# A nanobody against a loop-rich site on integrin alpha-X

This site poses a mixed chemical problem. Built largely from loops, it presents aromatic and aliphatic side chains among charged groups and backbone amides. A binder must cover the greasy surface without stranding polar atoms that would otherwise bond to water.

The target sequence, designated integrin alpha-X and possibly just one domain, is: MKKINFFPRTKSEAMEIANEYIASKDGLAYDMDMSVDEAKANAKIVCKNLTLTVTCDGESPLKLYYKYED

The starting nanobody is: QVQLVESGGGLVQAGGSLRLACIASGRTSGINEVAWFRQAPGKEREFVAAIEWSGGNTYYGESVKGRFTISRDNAKNTVYLQMNRLKPEDTAVYFCAAEKYDEDSGNPYDATVFWGQGTQVTVSS

Folding the sequences together gives this model.
Amino acid sequence: MKKINFFPRTKSEAMEIANEYIASKDGLAYDMDMSVDEAKANAKIVCKNLTLTVTCDGESPLKLYYKYED
Amino acid sequence: QVQLVESGGGLVQAGGSLRLACIASGRTSGINEVAWFRQAPGKEREFVAAIEWSGGNTYYGESVKGRFTISRDNAKNTVYLQMNRLKPEDTAVYFCAAEKYDEDSGNPYDATVFWGQGTQVTVSS
Repeated sequence: MKKINFFPRTKSEAMEIANEYIASKDGLAYDMDMSVDEAKANAKIVCKNLTLTVTCDGESPLKLYYKYED
Repeated sequence: QVQLVESGGGLVQAGGSLRLACIASGRTSGINEVAWFRQAPGKEREFVAAIEWSGGNTYYGESVKGRFTISRDNAKNTVYLQMNRLKPEDTAVYFCAAEKYDEDSGNPYDATVFWGQGTQVTVSS
């Protein structure tokens, strides 16, 4: 099973992980108890302070802590 | 669950050294990576160093490369940050964080990052 990296090296790597999380039936949709289409429509990605946060409907189910800006 | 406690912070003159420790206790199985970050007042958090549990790969922020060394004591659940040739701009609260997977979960997104409380490092000129 593929495990995601919560300490990605770069912001770009964090973005790739976040996009996969948003698109996966086992990711955002699962955590928010909604369909994948609903998850994709409501997800937002916020990057600040070397932290990528995926938000959806006022919740923040995923945070990644990247090492480098790029 | 897992708990992280930082120690070793303090006041030191420029050019000096300090050794920080990140001590993991409780449910420590499943730790995959430990990282140090720092934050000075009014500034964004900065990546300092990280060590992977498997393979022992290490990573350093550009501002500390060559001066700081991250290491792990395999006999203890402890990660060290050796800080040499300290500068006033190294002054910050230093936090360790551990990425820990739930070994029983089948969901690849079912992991958590745990944070320590932070330890103050002050470098005077």

All structures and outcomes here are computer predictions of binding, not measurements. Residues are numbered sequentially along each chain, not by an antibody scheme.

At the outset, the binder's CDR1 and CDR3 loops gather around target F6 and F7, while its framework meets target N49, T51, Y65, K67 and Y68. Each variant carries two binder substitutions and is compared with the current lead, the best design so far.

## CDR3 and the target's N-terminal loop

The first variant combines E99Q and Y109L in CDR3. E99 hydrogen-bonds to the backbone of target F6 and packs against F6 and F7, while Y109 spreads over target I4, Y21, S24, D26 and G27. The variant ranks higher and becomes the current lead. Q99 keeps the same contacts, and L109 retains I4, Y21 and G27. A neutral amide may be cheaper to bury beside aromatic rings than a carboxylate, though either substitution could account for the gain.

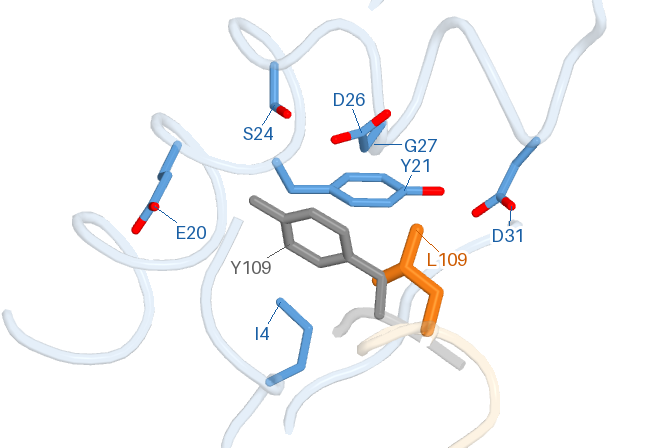
Y109L among target I4, Y21, S24, D26 and G27, with the old side chain gray, the new one orange and target residues blue. Here and below, any dashes link polar atoms that lie close in one sampled model; some don't hold up in repeat predictions, and the text doesn't count them.

T112Y and V113W enlarge two CDR3 neighbours. T112 grazes target F6, and V113 nestles against target F6, F7 and Y65. Predicted binding is far weaker. No reliable pose emerges, so crowding of this aromatic cluster is only a plausible explanation.

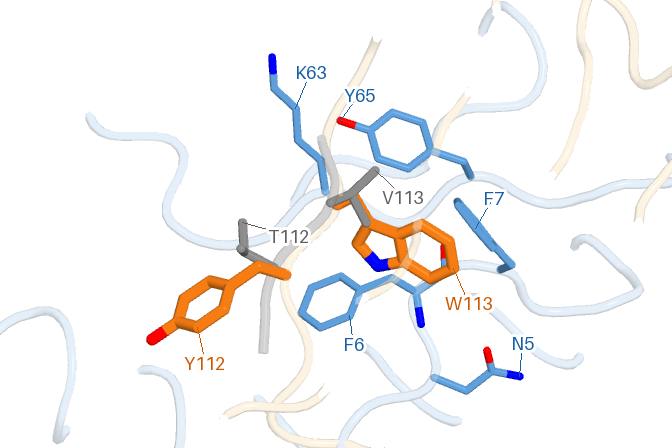
V113W and T112Y laid onto the earlier pose, near target F6, F7 and Y65.

A111V and V113A instead shift bulk along the loop, from the valine in that cluster to an alanine resting on target F6. This variant ranks far lower. V111 only brushes target K3 and I4, and A113 keeps just a faint contact with F6. Lost hydrophobic packing is a likely cause, with a possible contribution from branching at 111.

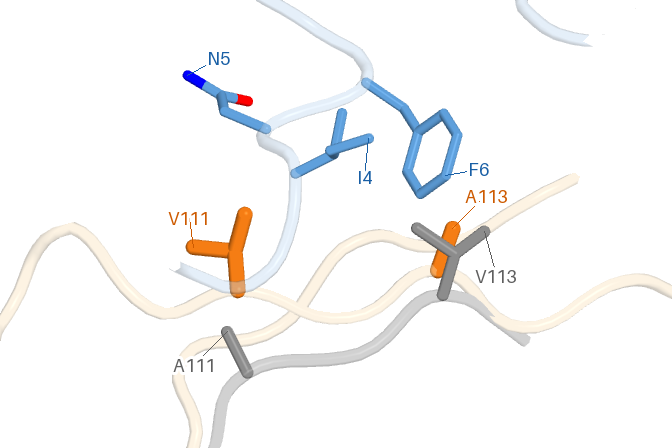
V113A and A111V near target I4, N5 and F6, with the old binder laid onto the new pose.

## The CDR1 salt bridge and the CDR3 rim

E33 in CDR1 lies against target F7 and forms a salt bridge with target K67. E33A is paired with A111I, at the alanine on target F6. The modelled interaction gets much weaker, and the binder has no dependable placement. Alanine cannot supply the charge pair, and isoleucine may crowd F6.

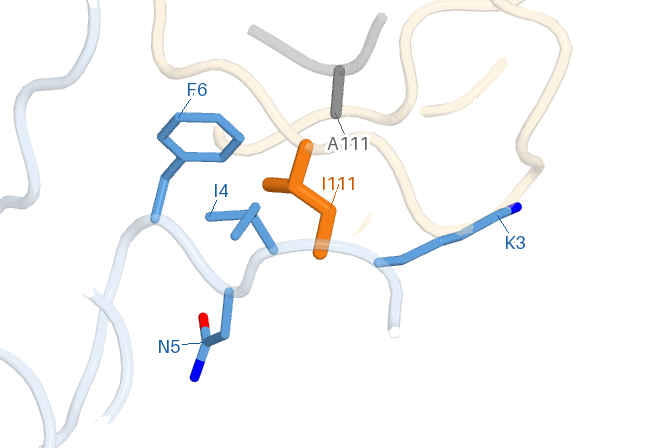
A111I laid onto the earlier pose, beside target K3, I4, N5 and F6.

E33F offers target F7 an aromatic partner in place of the bridging glutamate, while P108D replaces a CDR3 proline that contacts target M1. Together they are predicted to be very harmful. The pose is uncertain, but any ring stacking apparently fails to offset the loss of the salt bridge, the proline or both.

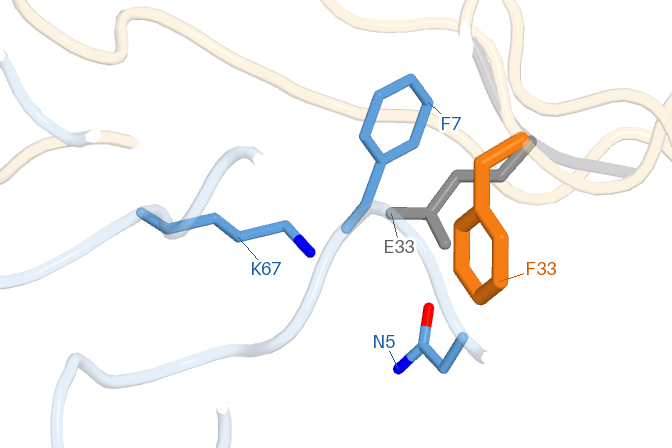
E33F laid onto the earlier pose, near target N5, F7 and K67.

P108A and L109W alter the proline at target M1 and the leucine on target I4, Y21 and G27. The variant ranks lower. A108 skims target K2, K3 and I4, while W109 keeps the leucine's partners and adds target E20. Wider contact is no guarantee of better fit, and removing the proline may loosen the loop.

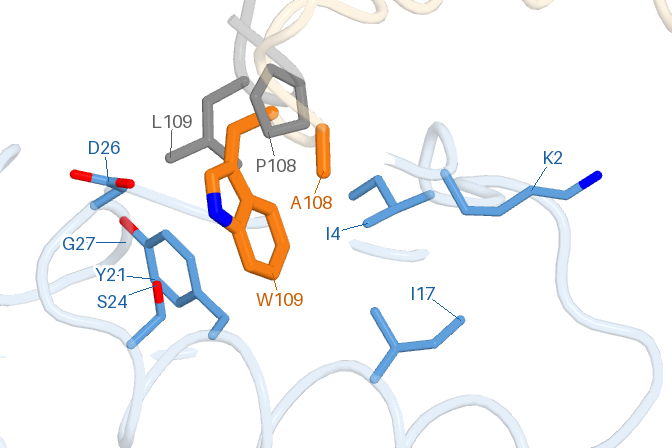
L109W and P108A near target K2, I4, Y21 and G27.

E33L puts an aliphatic side chain where the glutamate meets target F7 and K67, again with P108D at the M1 contact. Predicted binding falls far below that of the current lead, with no trustworthy pose. Leucine cannot pair with lysine's charge, although the accompanying aspartate prevents a clean attribution.

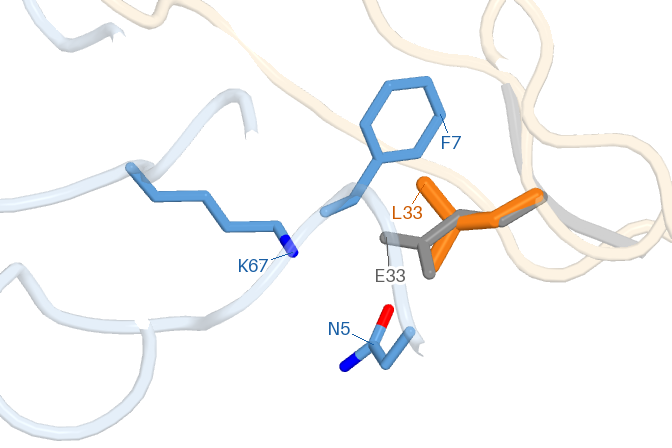
E33L laid onto the earlier pose, near target N5, F7 and K67.

P108G and T112I change the proline on target M1 and the threonine that grazes target F6. The modelled interaction gets weaker. G108 lightly touches target K3 and I4, and I112 finds no lasting partner. Every replacement of this proline accompanies a loss, which would fit a role in holding the loop's shape.

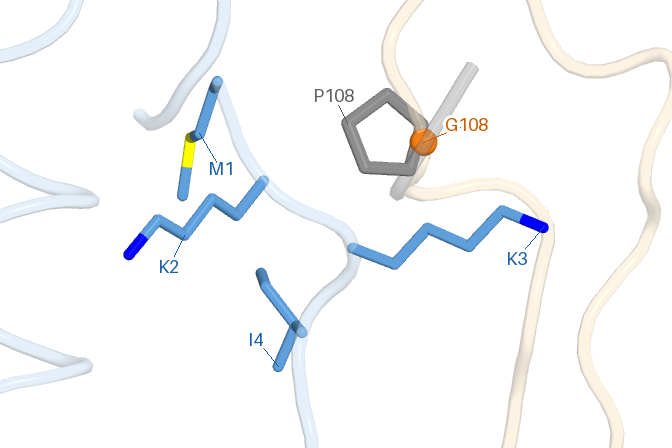
P108G beside target M1, K2, K3 and I4.

Y59N shortens a CDR2 residue that leans on target K67, and L109I reshapes the leucine on target I4, Y21 and G27. The pair is predicted to be harmless, ranking about level, and the current lead stays. N59 makes only glancing contact with target R9, K67 and Y68, while I109 packs on I4 alone. The shed contacts seem dispensable, unless the two effects cancel.

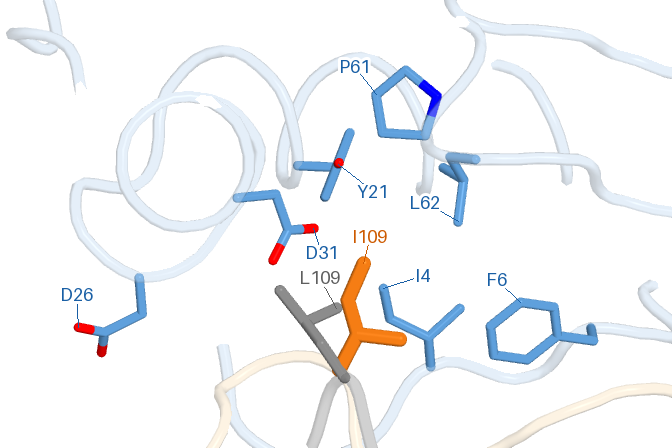
L109I with target I4, F6, Y21 and D26.

E33R reverses the charge beside target F7 and K67, and N107K adds a positive charge at a CDR3 residue that scarcely reaches target Y30. The variant ranks far lower. Its placement is unreliable, but repulsion between the arginine and K67 is a reasonable suspicion.

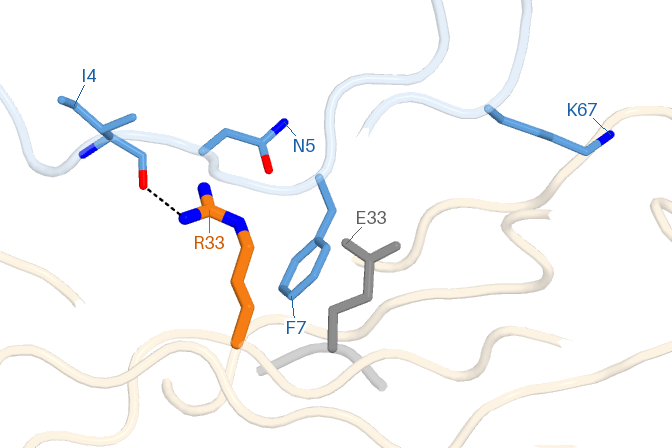
E33R near target I4, N5, F7 and K67.

E33D keeps the charge facing target K67 but shortens the side chain on F7. With it comes Y101D, removing a CDR3 tyrosine that packs on target K3 and hydrogen-bonds to the backbone of target I4. Predicted binding is much weaker, and no pose is convincing. Aspartate may lack the necessary reach, or the missing tyrosine may be enough to explain the loss.

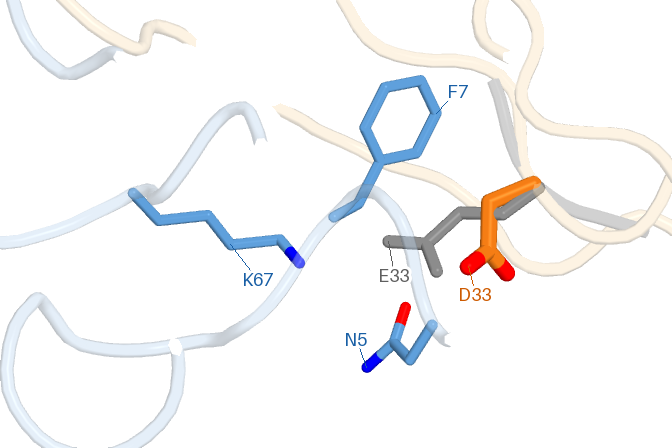
E33D laid onto the earlier pose, near target N5, F7 and K67.

## Around target F6 and F7

A35V enlarges a CDR1 alanine on target F7, while A111G strips the methyl group resting on target F6. The variant ranks higher and takes over as the current lead. V35 still packs against F7, G111 has little contact with F6, and binder A50 now meets target K67. Valine may fill space beside one ring while glycine lets CDR3 settle beside the other, but their contributions are not separated.

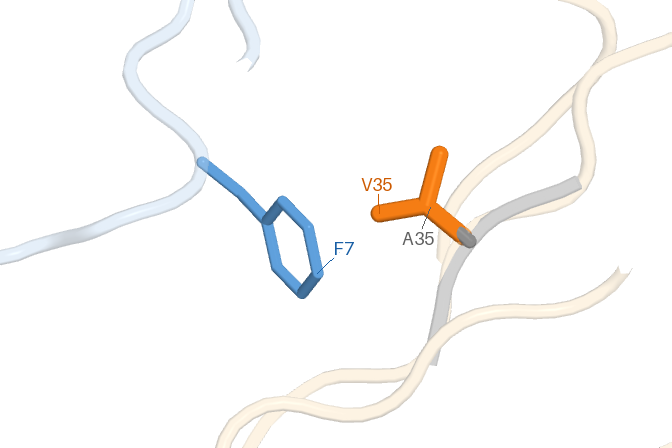
A35V beside target F7.

E33Y replaces the glutamate at target F7 and K67, and L109G removes a leucine that, in this lead, only brushes target I4. The combination is predicted to be very harmful and leaves the pose unresolved. The lost salt bridge is again a suspect, as is a more flexible CDR3.

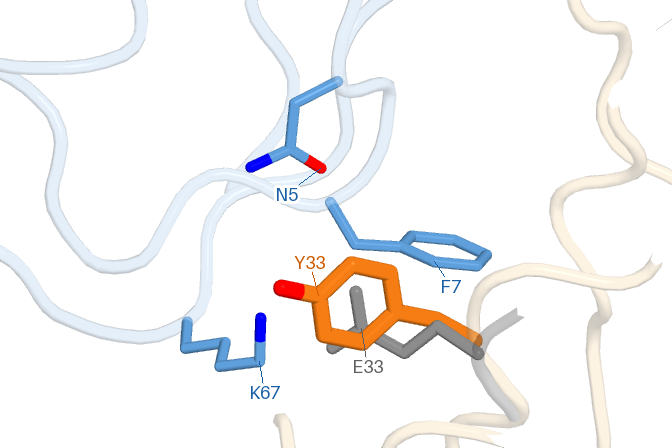
E33Y laid onto the earlier pose, near target N5, F7 and K67.

D110K changes a CDR3 aspartate with no persistent target contact, and G111I adds bulk at the glycine near target F6. The modelled interaction weakens. K110 nevertheless forms a salt bridge with target D31, and I111 packs on target I4 and F6, while binder Q99 loses its packing on F6. The isoleucine may disturb the loop's seating, in keeping with the earlier losses involving larger residues at 111.

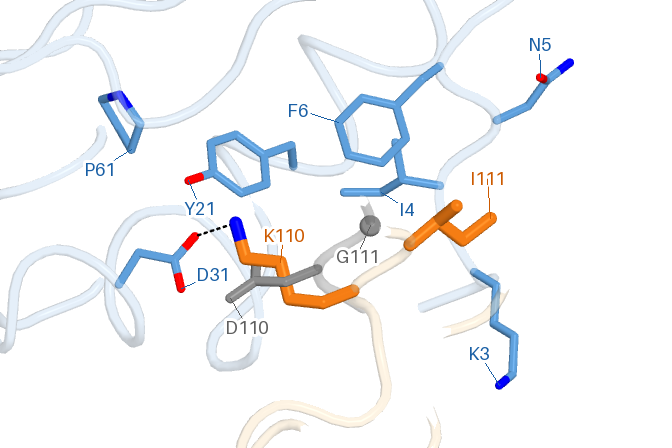
D110K and G111I among target I4, F6, Y21 and D31.

A98G and D110G introduce two glycines into CDR3, where A98 just reaches target F7 and D110 has no regular partner. Predicted binding is stronger, making this variant the current lead. The glycines themselves only graze target F7 and K3, respectively. Elsewhere, binder L109 gains a backbone-to-backbone hydrogen bond with target I4, P108 packs on target Y30, and framework F37 meets target L50. Binder E44 loses its packing on target N49, and Q99 its packing on F6, so that contact is evidently not essential. Added backbone freedom, or removal of an unpaired charge, may let the loop sit better.

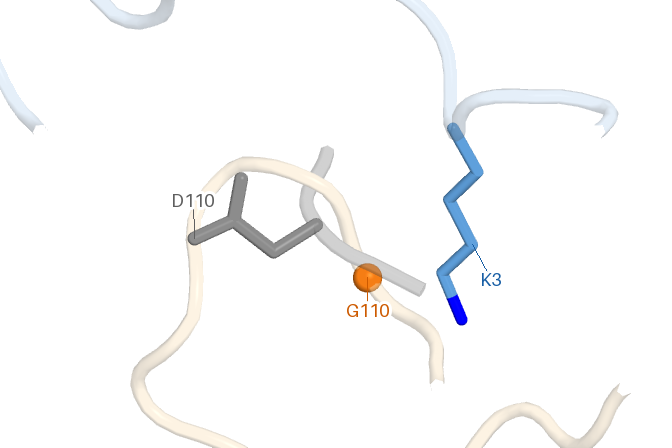
D110G near target K3, with the old binder laid onto the new pose.

G98A restores the methyl group at a position in light contact with target F7, alongside N107S at a residue now without a steady partner. Predicted binding is essentially unchanged, and the current lead is kept. A98 touches F7 just as lightly, and S107 remains unengaged. Binder Q99 regains packing on target F6 but loses a hydrogen bond to target N5. This hints, without isolating it, that D110G matters more than A98G in the preceding gain.

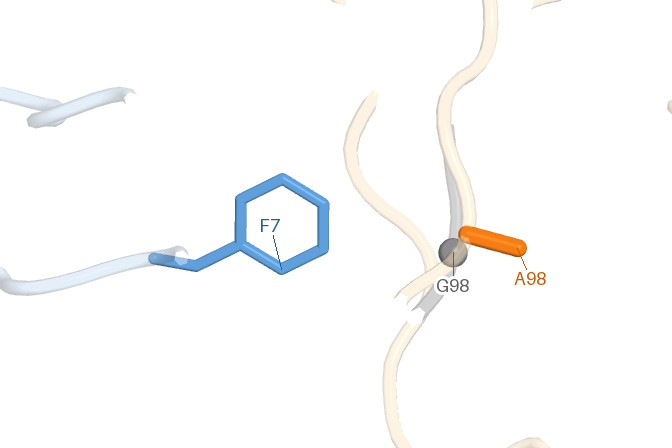
G98A beside target F7.

## The assembled interface

The best design carries A35V, A98G, E99Q, Y109L, D110G and A111G. It ranks far higher than the starting nanobody, and its interface is predicted with confidence.

Its sequence is: QVQLVESGGGLVQAGGSLRLACIASGRTSGINEVVWFRQAPGKEREFVAAIEWSGGNTYYGESVKGRFTISRDNAKNTVYLQMNRLKPEDTAVYFCAGQKYDEDSGNPLGGTVFWGQGTQVTVSS

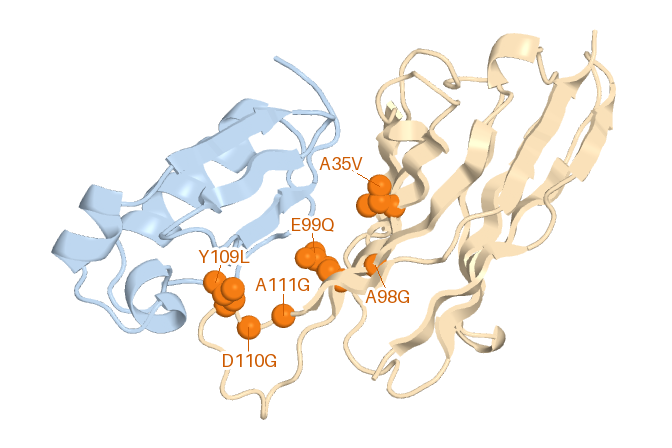
The whole final complex, with the target pale blue, the binder pale orange and side chains that differ from the start as orange spheres.

## What this target wants

The predictions favor compact hydrophobic packing around target F6, F7 and Y65. Binder V35, A97 and V113 cover F7, while V113, F37 and W115 meet Y65. At the edge of this cluster they favor glutamate at 33, lying on F7 and pairing with target K67. Every replacement there accompanies a large predicted loss, although none is tested alone.

Along the target's N-terminal loop, the favored design offers hydrogen bonds from Q99 to N5 and F6, and from Y101 and the backbone of L109 to I4. It keeps proline at 108, a medium aliphatic residue at 109, and glycines at 110 and 111. Framework R45, F47 and Y60 hold the target's N49, T51, K67 and Y68, though their importance is untested.

The predictions argue against giving up E33 or P108, resizing V113, or adding bulk at 111. Extra contacts, even a new salt bridge, do not by themselves make the modelled interaction stronger.